# Recognition of a CENP-V/GFA domain by a helical minibinder

The surface covered by this binder belongs to a bacterial CENP-V/GFA domain-containing protein. It combines strands bearing small polar and hydrophobic side chains, a short helical segment flanked by cysteines, and several loops that offer exposed backbone, leucines, a tryptophan and scattered charges.

Target sequence: MSLKKYNGSCHCGKIRYELDLDLSKGTSKCNCSYCSKVRNWSSMVKPNAFHLITGENELGSYQFGTKSATHQFCKNCGVRLFTKGHLEELGGAFISVSLATLDNVDLEELITSPLWYADGLHNNWRTQPSEIRHL

Starting binder, 75 residues in three helices: GSSRDEEARELMRQLIRLMAEFMKSDPDEAEADAFMDEAAEEMREEGGGVGDEDQEDFHLIFQAFEWRWQERASS

Backbone model:
Amino acid sequence: MSLKKYNGSCHCGKIRYELDLDLSKGTSKCNCSYCSKVRNWSSMVKPNAFHLITGENELGSYQFGTKSATHQFCKNCGVRLFTKGHLEELGGAFISVSLATLDNVDLEELITSPLWYADGLHNNWRTQPSEIRHL
Amino acid sequence: GSSRDEEARELMRQLIRLMAEFMKSDPDEAEADAFMDEAAEEMREEGGGVGDEDQEDFHLIFQAFEWRWQERASS
């Protein structure tokens, strides 16, 4: 409903962060090849709403495509936590945070939040895929 | 291939430019919905150069645009 503070972490606990997020602003899933592999379910925030608390040296980085975004995961346990990117003409820097890595979110909060599905496999960014039950 | 990558990058630049110009106007909700539908349709028609590696870049572009729009509407 409104802006809240959340704590997040990887599975092993070596990486921890704080996040100010308003889940009512929307959450997203996609069936594209990368999102399918990581089971992406994310929300975007500005960098000033995100604070890495510990584990900077445990972060691994993965880039592909244009390499304009950096996908970060825990090198110890493998969990992908967030993606950092920059789109100067569309608001500058952003962080897309994996909602699965939030520790203190109420389940009801998550399931009632707006959820947008993208059909990236068919390059169809405003239409829900014909099948979403596996996302 | 590299020529598919070049096509995808050009489509990305065109899309970002159009989105940025659209946001400079003072659109209402109906105009924003129509713009996003048209942009998505254009990508469907032009997407022959978009490969697996480019999908996430387009996902992030559309997600960023949607996020910017939601911030404007929620004040």
């Amino acid at each position: 409903m409104s802006l809240k503070k959340y704590n997040g972490s990887c599975h092993c606990g070596k990486i921890r962060y704080e996040l100010d997020l308003d889940l009512s602003k929307g959450t997203s899933k996609c069936n594209c090849s990368y999102c399918s592999k990581v089971r992406n379910w994310s929300s975007m925030v500005k960098p000033n709403a995100f604070h890495l608390i510990t584990g900077e040296n445990e972060l691994g980085s993965y880039q592909f495509g244009t390499k304009s975004a950096t996908h970060q995961f825990c090198k110890n346990c493998g969990v992908r936590l967030f993606t950092k990117g920059h789109l100067e003409e569309l608001g500058g820097a952003f962080i897309s945070v994996s909602l699965a890595t939030l520790d203190n979110v109420d389940l009801e909060e998550l399931i009632t939040s707006p959820l947008w599905y993208a059909d990236g496999l068919h390059n169809n960014w405003r239409t829900q895929p014909s099948e979403i039950r596996h996302l | 291939g590299s020529s598919r990558d070049e096509e995808a990058r050009e489509l990305m630049r065109q899309l970002i430019r159009l989105m940025a110009e659209f946001m400079k106007s003072d659109p209402d909700e109906a105009e924003a919905d129509a713009f996003m539908d048209e942009a998505a349709e254009e990508m469907r028609e032009e997407g022959g150069g978009v490969g697996d590696e480019d999908q996430e870049d387009f996902h992030l572009i559309f997600q960023a645009f949607e996020w910017r729009w939601q911030e404007r509407a929620s004040s």

The binder's third helix made most of the initial contacts. Helix 1 rested against the target loops carrying T66 and L90, and helix 2 against the target loop from N123 to R126. Each step applied one or more edits to the working design, the best found up to that point. All structures and outcomes described here were predicted by computation, and none has been tested experimentally.

## The loops around the site

Step 1 combined E53F, D57T and F58W in helix 3, and predicted affinity fell. Binder D57 had hydrogen-bonded to target T66 and S68, while binder F58 lay against target W125 and binder E53 was marginal. A shorter, neutral threonine might not sustain those bonds, but the variant could not be placed reliably, leaving the cause uncertain.

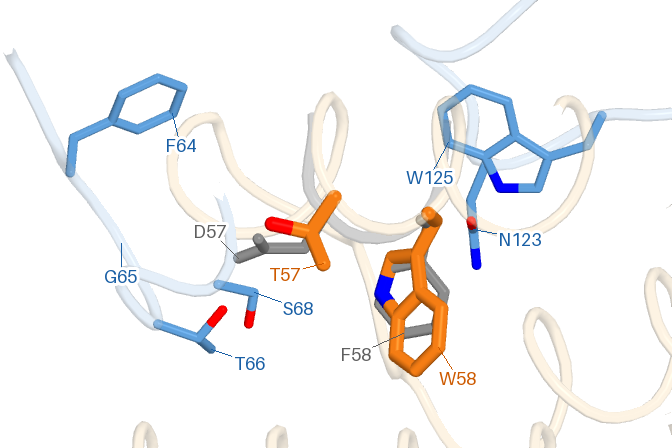
D57T and F58W near target T66, S68 and W125, with old side chains in gray, new ones in orange and target residues in blue. Only one of the repeated predictions is pictured each time, with dashes for its possible hydrogen bonds; some don't hold up in repeat predictions, and the text doesn't count them.

Step 2 introduced I16A, R44Y, D52E and E53N, with computed binding about unchanged. The smaller A16 lost target L90, and the new Y44 gave up a hydrogen bond to target N124. A salt bridge from binder R17 to target E89 appeared and may have compensated. The edits were not kept.

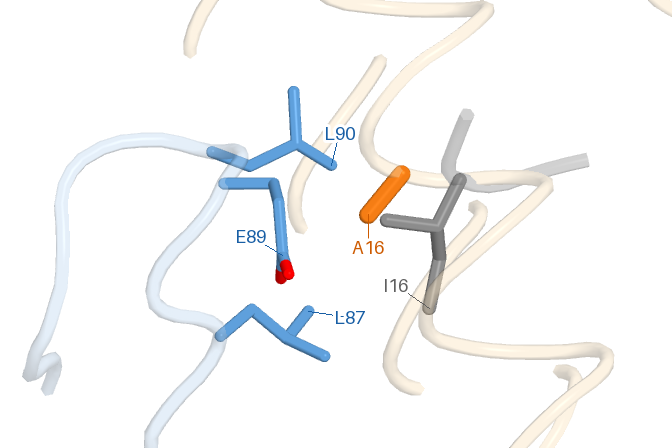
I16A beside target L87, E89 and L90.

With A40P, R44K, E53V and R68N in step 3, predicted affinity fell sharply. Binder R68 had hydrogen-bonded to the backbone of target L90, a long reach for asparagine, and proline at binder position 40 could have distorted helix 2. Both explanations are tentative, since no dependable binding mode emerged.

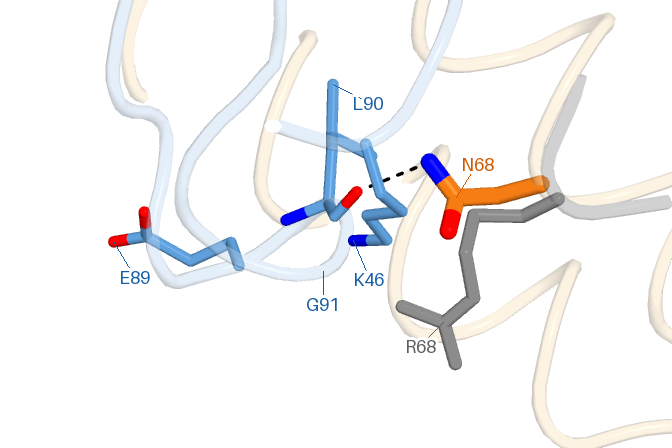
R68N with target K46, E89, L90 and G91.

Step 4, comprising M19I, D54G and E56P, was computed to be unfavorable. Binder M19 had touched target L90, and binder E56 had nestled among target Y34, F64 and H71. Glycine and proline both tend to destabilize helices and may have loosened the start of helix 3, although the variant's placement was uncertain. The starting sequence remained the working design.

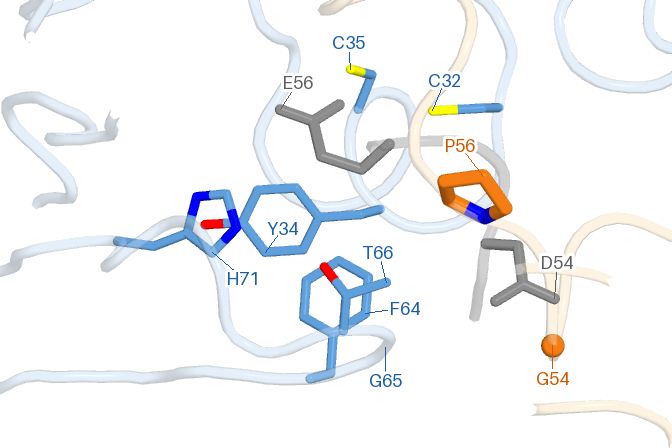
E56P and D54G, superimposed on the earlier design's pose, near target Y34, F64, G65 and H71.

## The strands and the cysteine-rich patch

Step 5 made the single edit E66R in helix 3. Predicted affinity rose greatly, and the edit was carried forward. The glutamate had formed a salt bridge with target R126, whereas the arginine lay against target W116 despite the like charge nearby. Binder W67 also gained contact with target F94, and binder Q70 bonded to the backbone of target K25. Arginine associates well with aromatic rings, which plausibly outweighed the lost charge pair, particularly as binder D33 and D37 still paired with target R126.

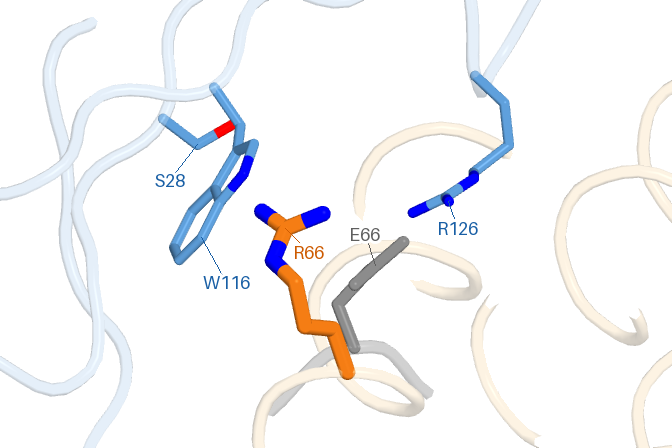
E66R with target S28, W116 and R126.

Computed binding went up with E56H and H59F in step 6, and both joined the working design. Binder H56 kept the glutamate's three aromatic neighbors and added target C32. Binder F59 gave up a hydrogen bond to target S28 and contact with target W125, but spread across target S28, K29, C30, C35 and A118. The rings may have filled this cysteine-rich patch more completely, though their contributions could not be separated.

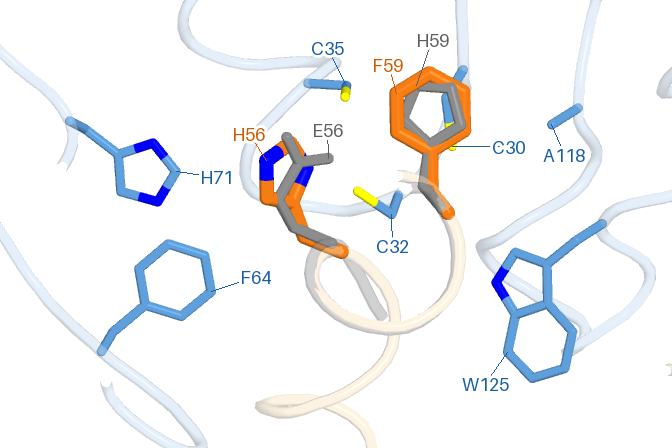
H59F and E56H among target C30, C32, C35, F64, H71 and A118.

In step 7, M36W, M43V, R66F and E71W were together expected to hurt binding and were dropped. The new W36 reached target W116, and the new W71 met target K46. Binder F66, however, only grazed target K25, where the arginine had touched target W116 and by then also bonded to target S28. Losing those interactions may have cost more than the tryptophans supplied.

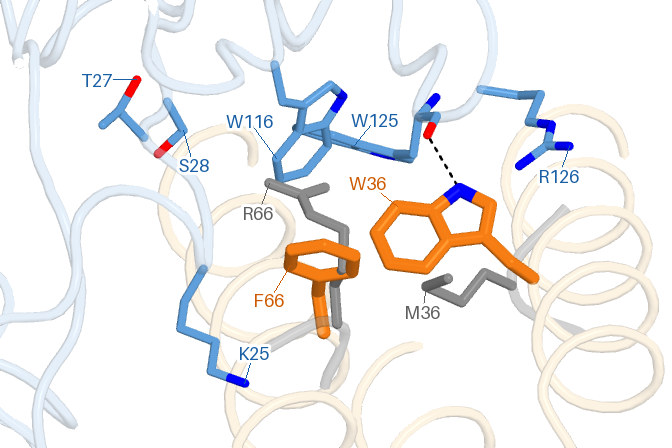
M36W and R66F near target K25, S28, W116, W125 and R126.

## The rim of the interface

Step 8 tested I16M in helix 1, and predicted affinity hardly moved. Isoleucine had touched target L87, while the longer methionine also reached target E89 and L90. Broader contact with this loop brought no evident benefit, so isoleucine stayed.

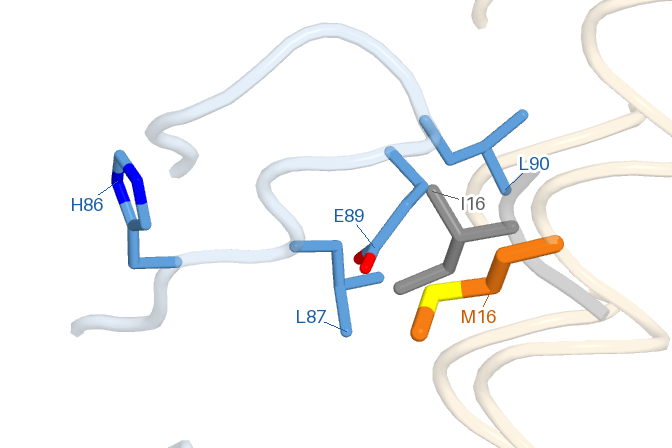
I16M against target H86, L87, E89 and L90.

S74D, near the end of helix 3, was computed to be neutral in step 9 and was not retained. A hydrogen bond to target K25 became a salt bridge. At the edge of an interface, competition from water can make the two similar in value, which may have applied here.

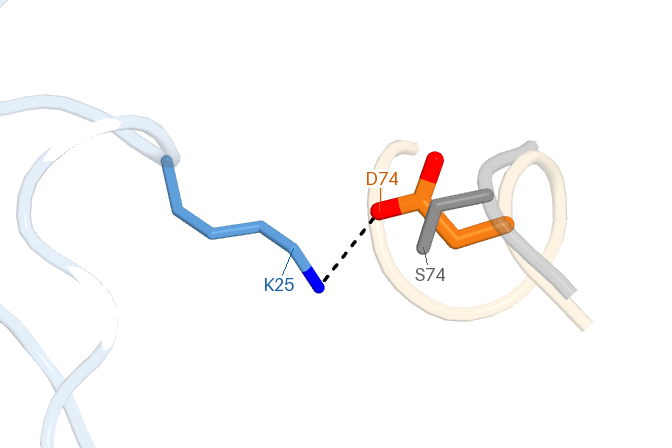
S74D beside target K25.

## The G120–R126 loop and neighboring strands

Step 10 brought together I16M, A40S and Q55E, and computed binding went down. Binder Q55 in helix 3 had hydrogen-bonded to target N123 and to the backbone of target G120, L121 and W125. Glutamate lost these bonds and instead met target C32 and S33. The new S40 gained a bond to the backbone of target W125, and I16M alone had been neutral, so Q55E seemed the likeliest cause.

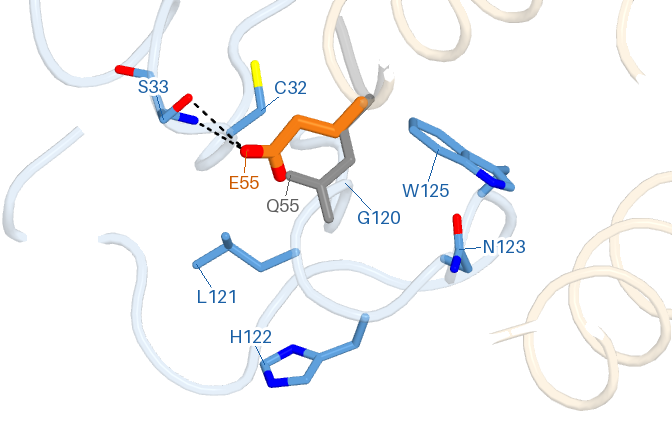
Q55E with target C32, S33, G120, L121, N123 and W125.

D37W, Q55T, L60I and Q63T, in step 11, were computed to be strongly unfavorable. The short T55 made only glancing contact with the loop that glutamine had held. The new T63 lost a hydrogen bond to target S28, and the new W37 lost a salt bridge to target R126. Closer contact between binder I60 and target F94 apparently could not offset these polar losses.

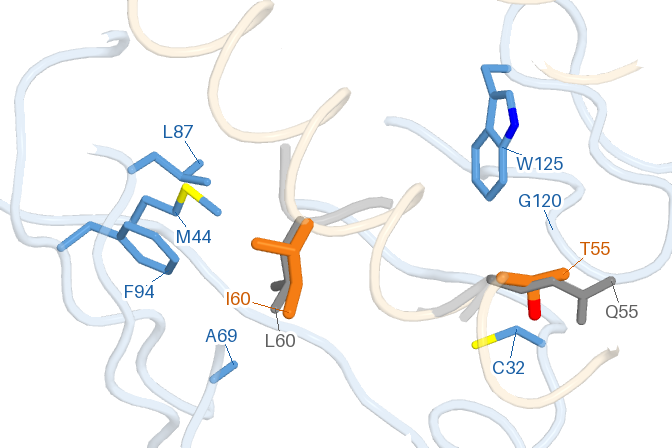
Q55T and L60I near target C32, M44, F94, G120 and W125.

Step 12 applied Q55E alone, and predicted affinity fell, leaving the design from step 6 in place. The residue's backbone bond to target W125 survived, but its bonds to target G120, L121 and N123 disappeared. Glutamine's amide can donate hydrogen bonds to backbone carbonyls, whereas the similarly sized carboxylate only accepts them and is costlier to remove from water. That difference probably explained the decline.

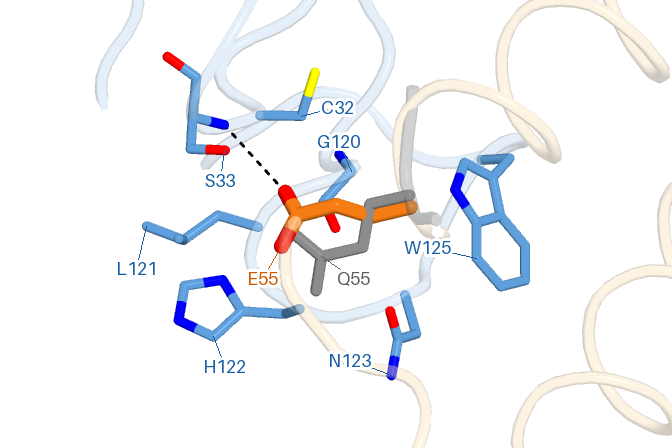
Q55E alongside target S33, G120, L121, N123 and W125.

Step 13 combined R13N, F59Y and A64V, which were expected to help and were all kept. Binder Y59 preserved most of the phenylalanine's packing and added hydrogen bonds to target S28 and N40, suggesting that a hydroxyl-bearing ring suited this partly polar patch. Binder V64 put more bulk against the same target residues that alanine had touched, M44, L87 and F94. Binder position 13 made no lasting contact in either form. None of the three was tested alone.

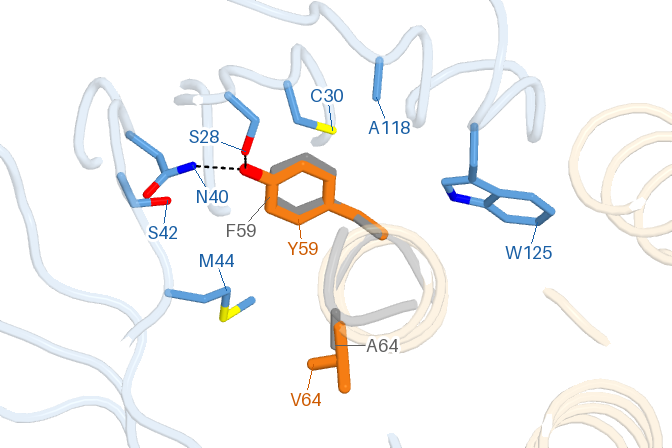
F59Y and A64V with target S28, C30, N40, M44 and A118.

## The flanks of helix 3

Pairing I16M with S74D in step 14 left computed binding essentially level. Methionine again extended to target E89, and aspartate again paired with target K25. The combination behaved like its separate parts, and the working design was unchanged.

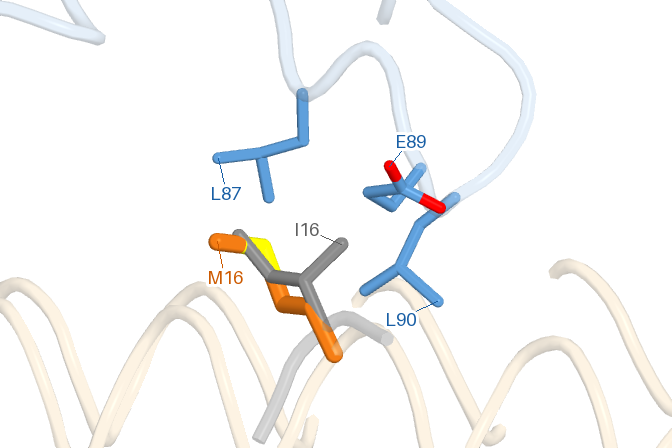
I16M near target L87, E89 and L90.

Step 15 introduced A40S, V50L, D54Y and W67F. Predicted affinity rose, and all four entered the working design. Binder S40 added a hydrogen bond to the backbone of target W125, while binder Y54 settled against target G65 and T66, which aspartate had only brushed. The smaller F67 retained target M44, V45 and K46 but lost F94, and binder L50 no longer engaged the target. The gains, including a salt bridge from binder R17 to target E89, presumably exceeded the losses.

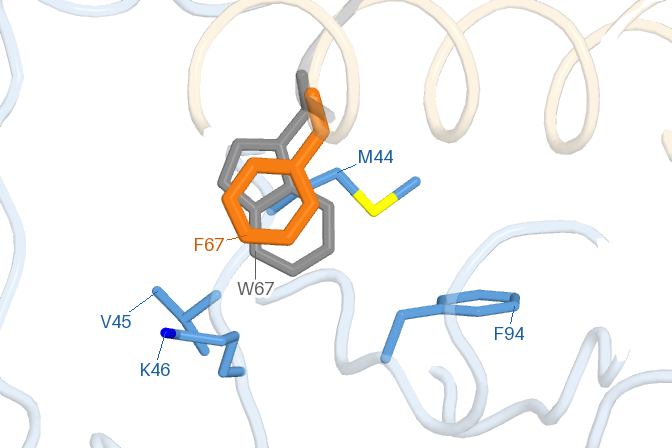
W67F beside target M44, V45, K46 and F94.

Q55E and Q63G were computed to be unfavorable in step 16 and were set aside. Binder E55 kept the glutamine's packing but lost hydrogen bonds to target L121 and W125. Glycine at binder position 63 removed the bond to target S28 and may also have weakened helix 3.

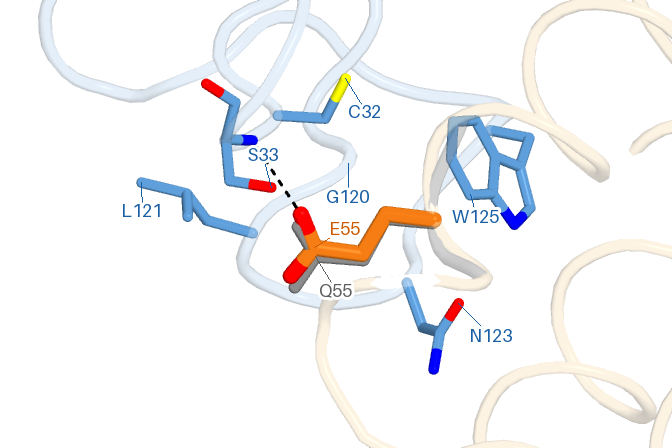
Q55E among target C32, S33, G120, L121 and W125.

When D33Y accompanied Q55E in step 17, computed binding went down, and neither was adopted. Binder Y33 touched target R126, but the salt bridges to that arginine from binder positions 33 and 37 both vanished. Binder E55 lost its contacts with target G120, L121 and W125, consistent with a poor match between carboxylate and this loop.

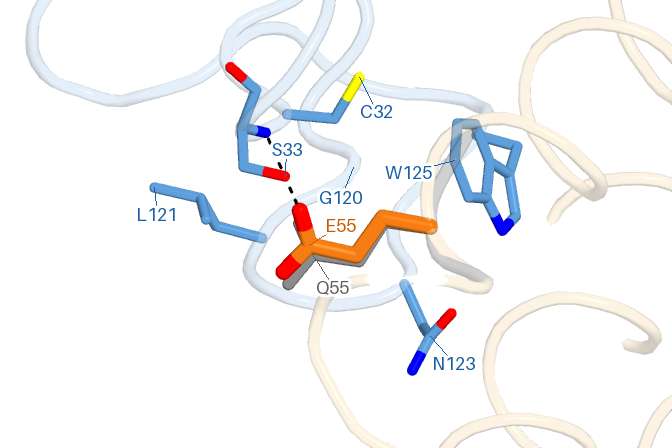
Q55E shown with target C32, S33, G120, L121, N123 and W125.

## The interface as a whole

The best design overall came from step 15, with a predicted affinity far above that of the start. It carried R13N, A40S, V50L, D54Y, E56H, H59Y, A64V, E66R and W67F.

Final binder: GSSRDEEARELMNQLIRLMAEFMKSDPDEAEADAFMDEASEEMREEGGGLGDEYQHDFYLIFQVFRFRWQERASS

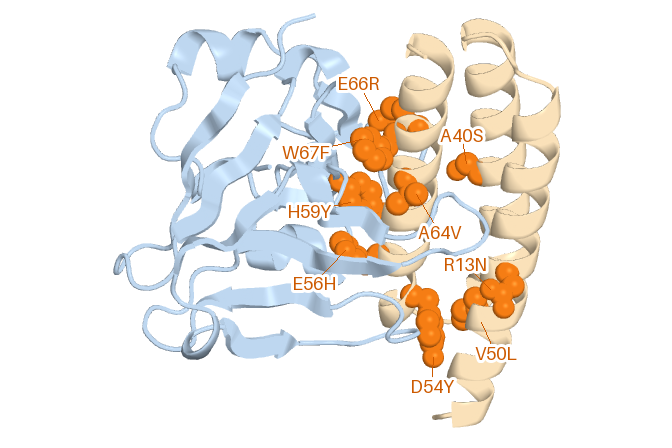
The final complex, with the target in pale blue, the binder in pale orange and side chains that differ from the start as orange spheres.

The predictions favored an interface carried by helix 3, with the clearest evidence at two binder positions. Arginine at 66, lying against target W116, was much preferred to glutamate despite the nearby positive charge. Glutamine at 55 was preferred to glutamate, probably as a hydrogen-bond donor to the target backbone around L121.

Other preferences rested on grouped edits. These favored binder H56 and Y59 at the cysteine-rich patch, with the tyrosine also bonding to target S28 and N40. They also favored hydrophobic binder V64 and F67 over target M44, binder Y54 against target G65 and T66, and a small hydroxyl at binder position 40 near target W125. The best design retained binder D33 and D37 opposite target R126, along with hydrogen bonds from binder D57, Q63 and R68.

The predictions disfavored combinations that removed those polar contacts, put phenylalanine at binder position 66, or introduced proline or glycine into the contacting helices. At the rim, wider packing from binder position 16 and a salt bridge from position 74 made no appreciable difference to computed binding.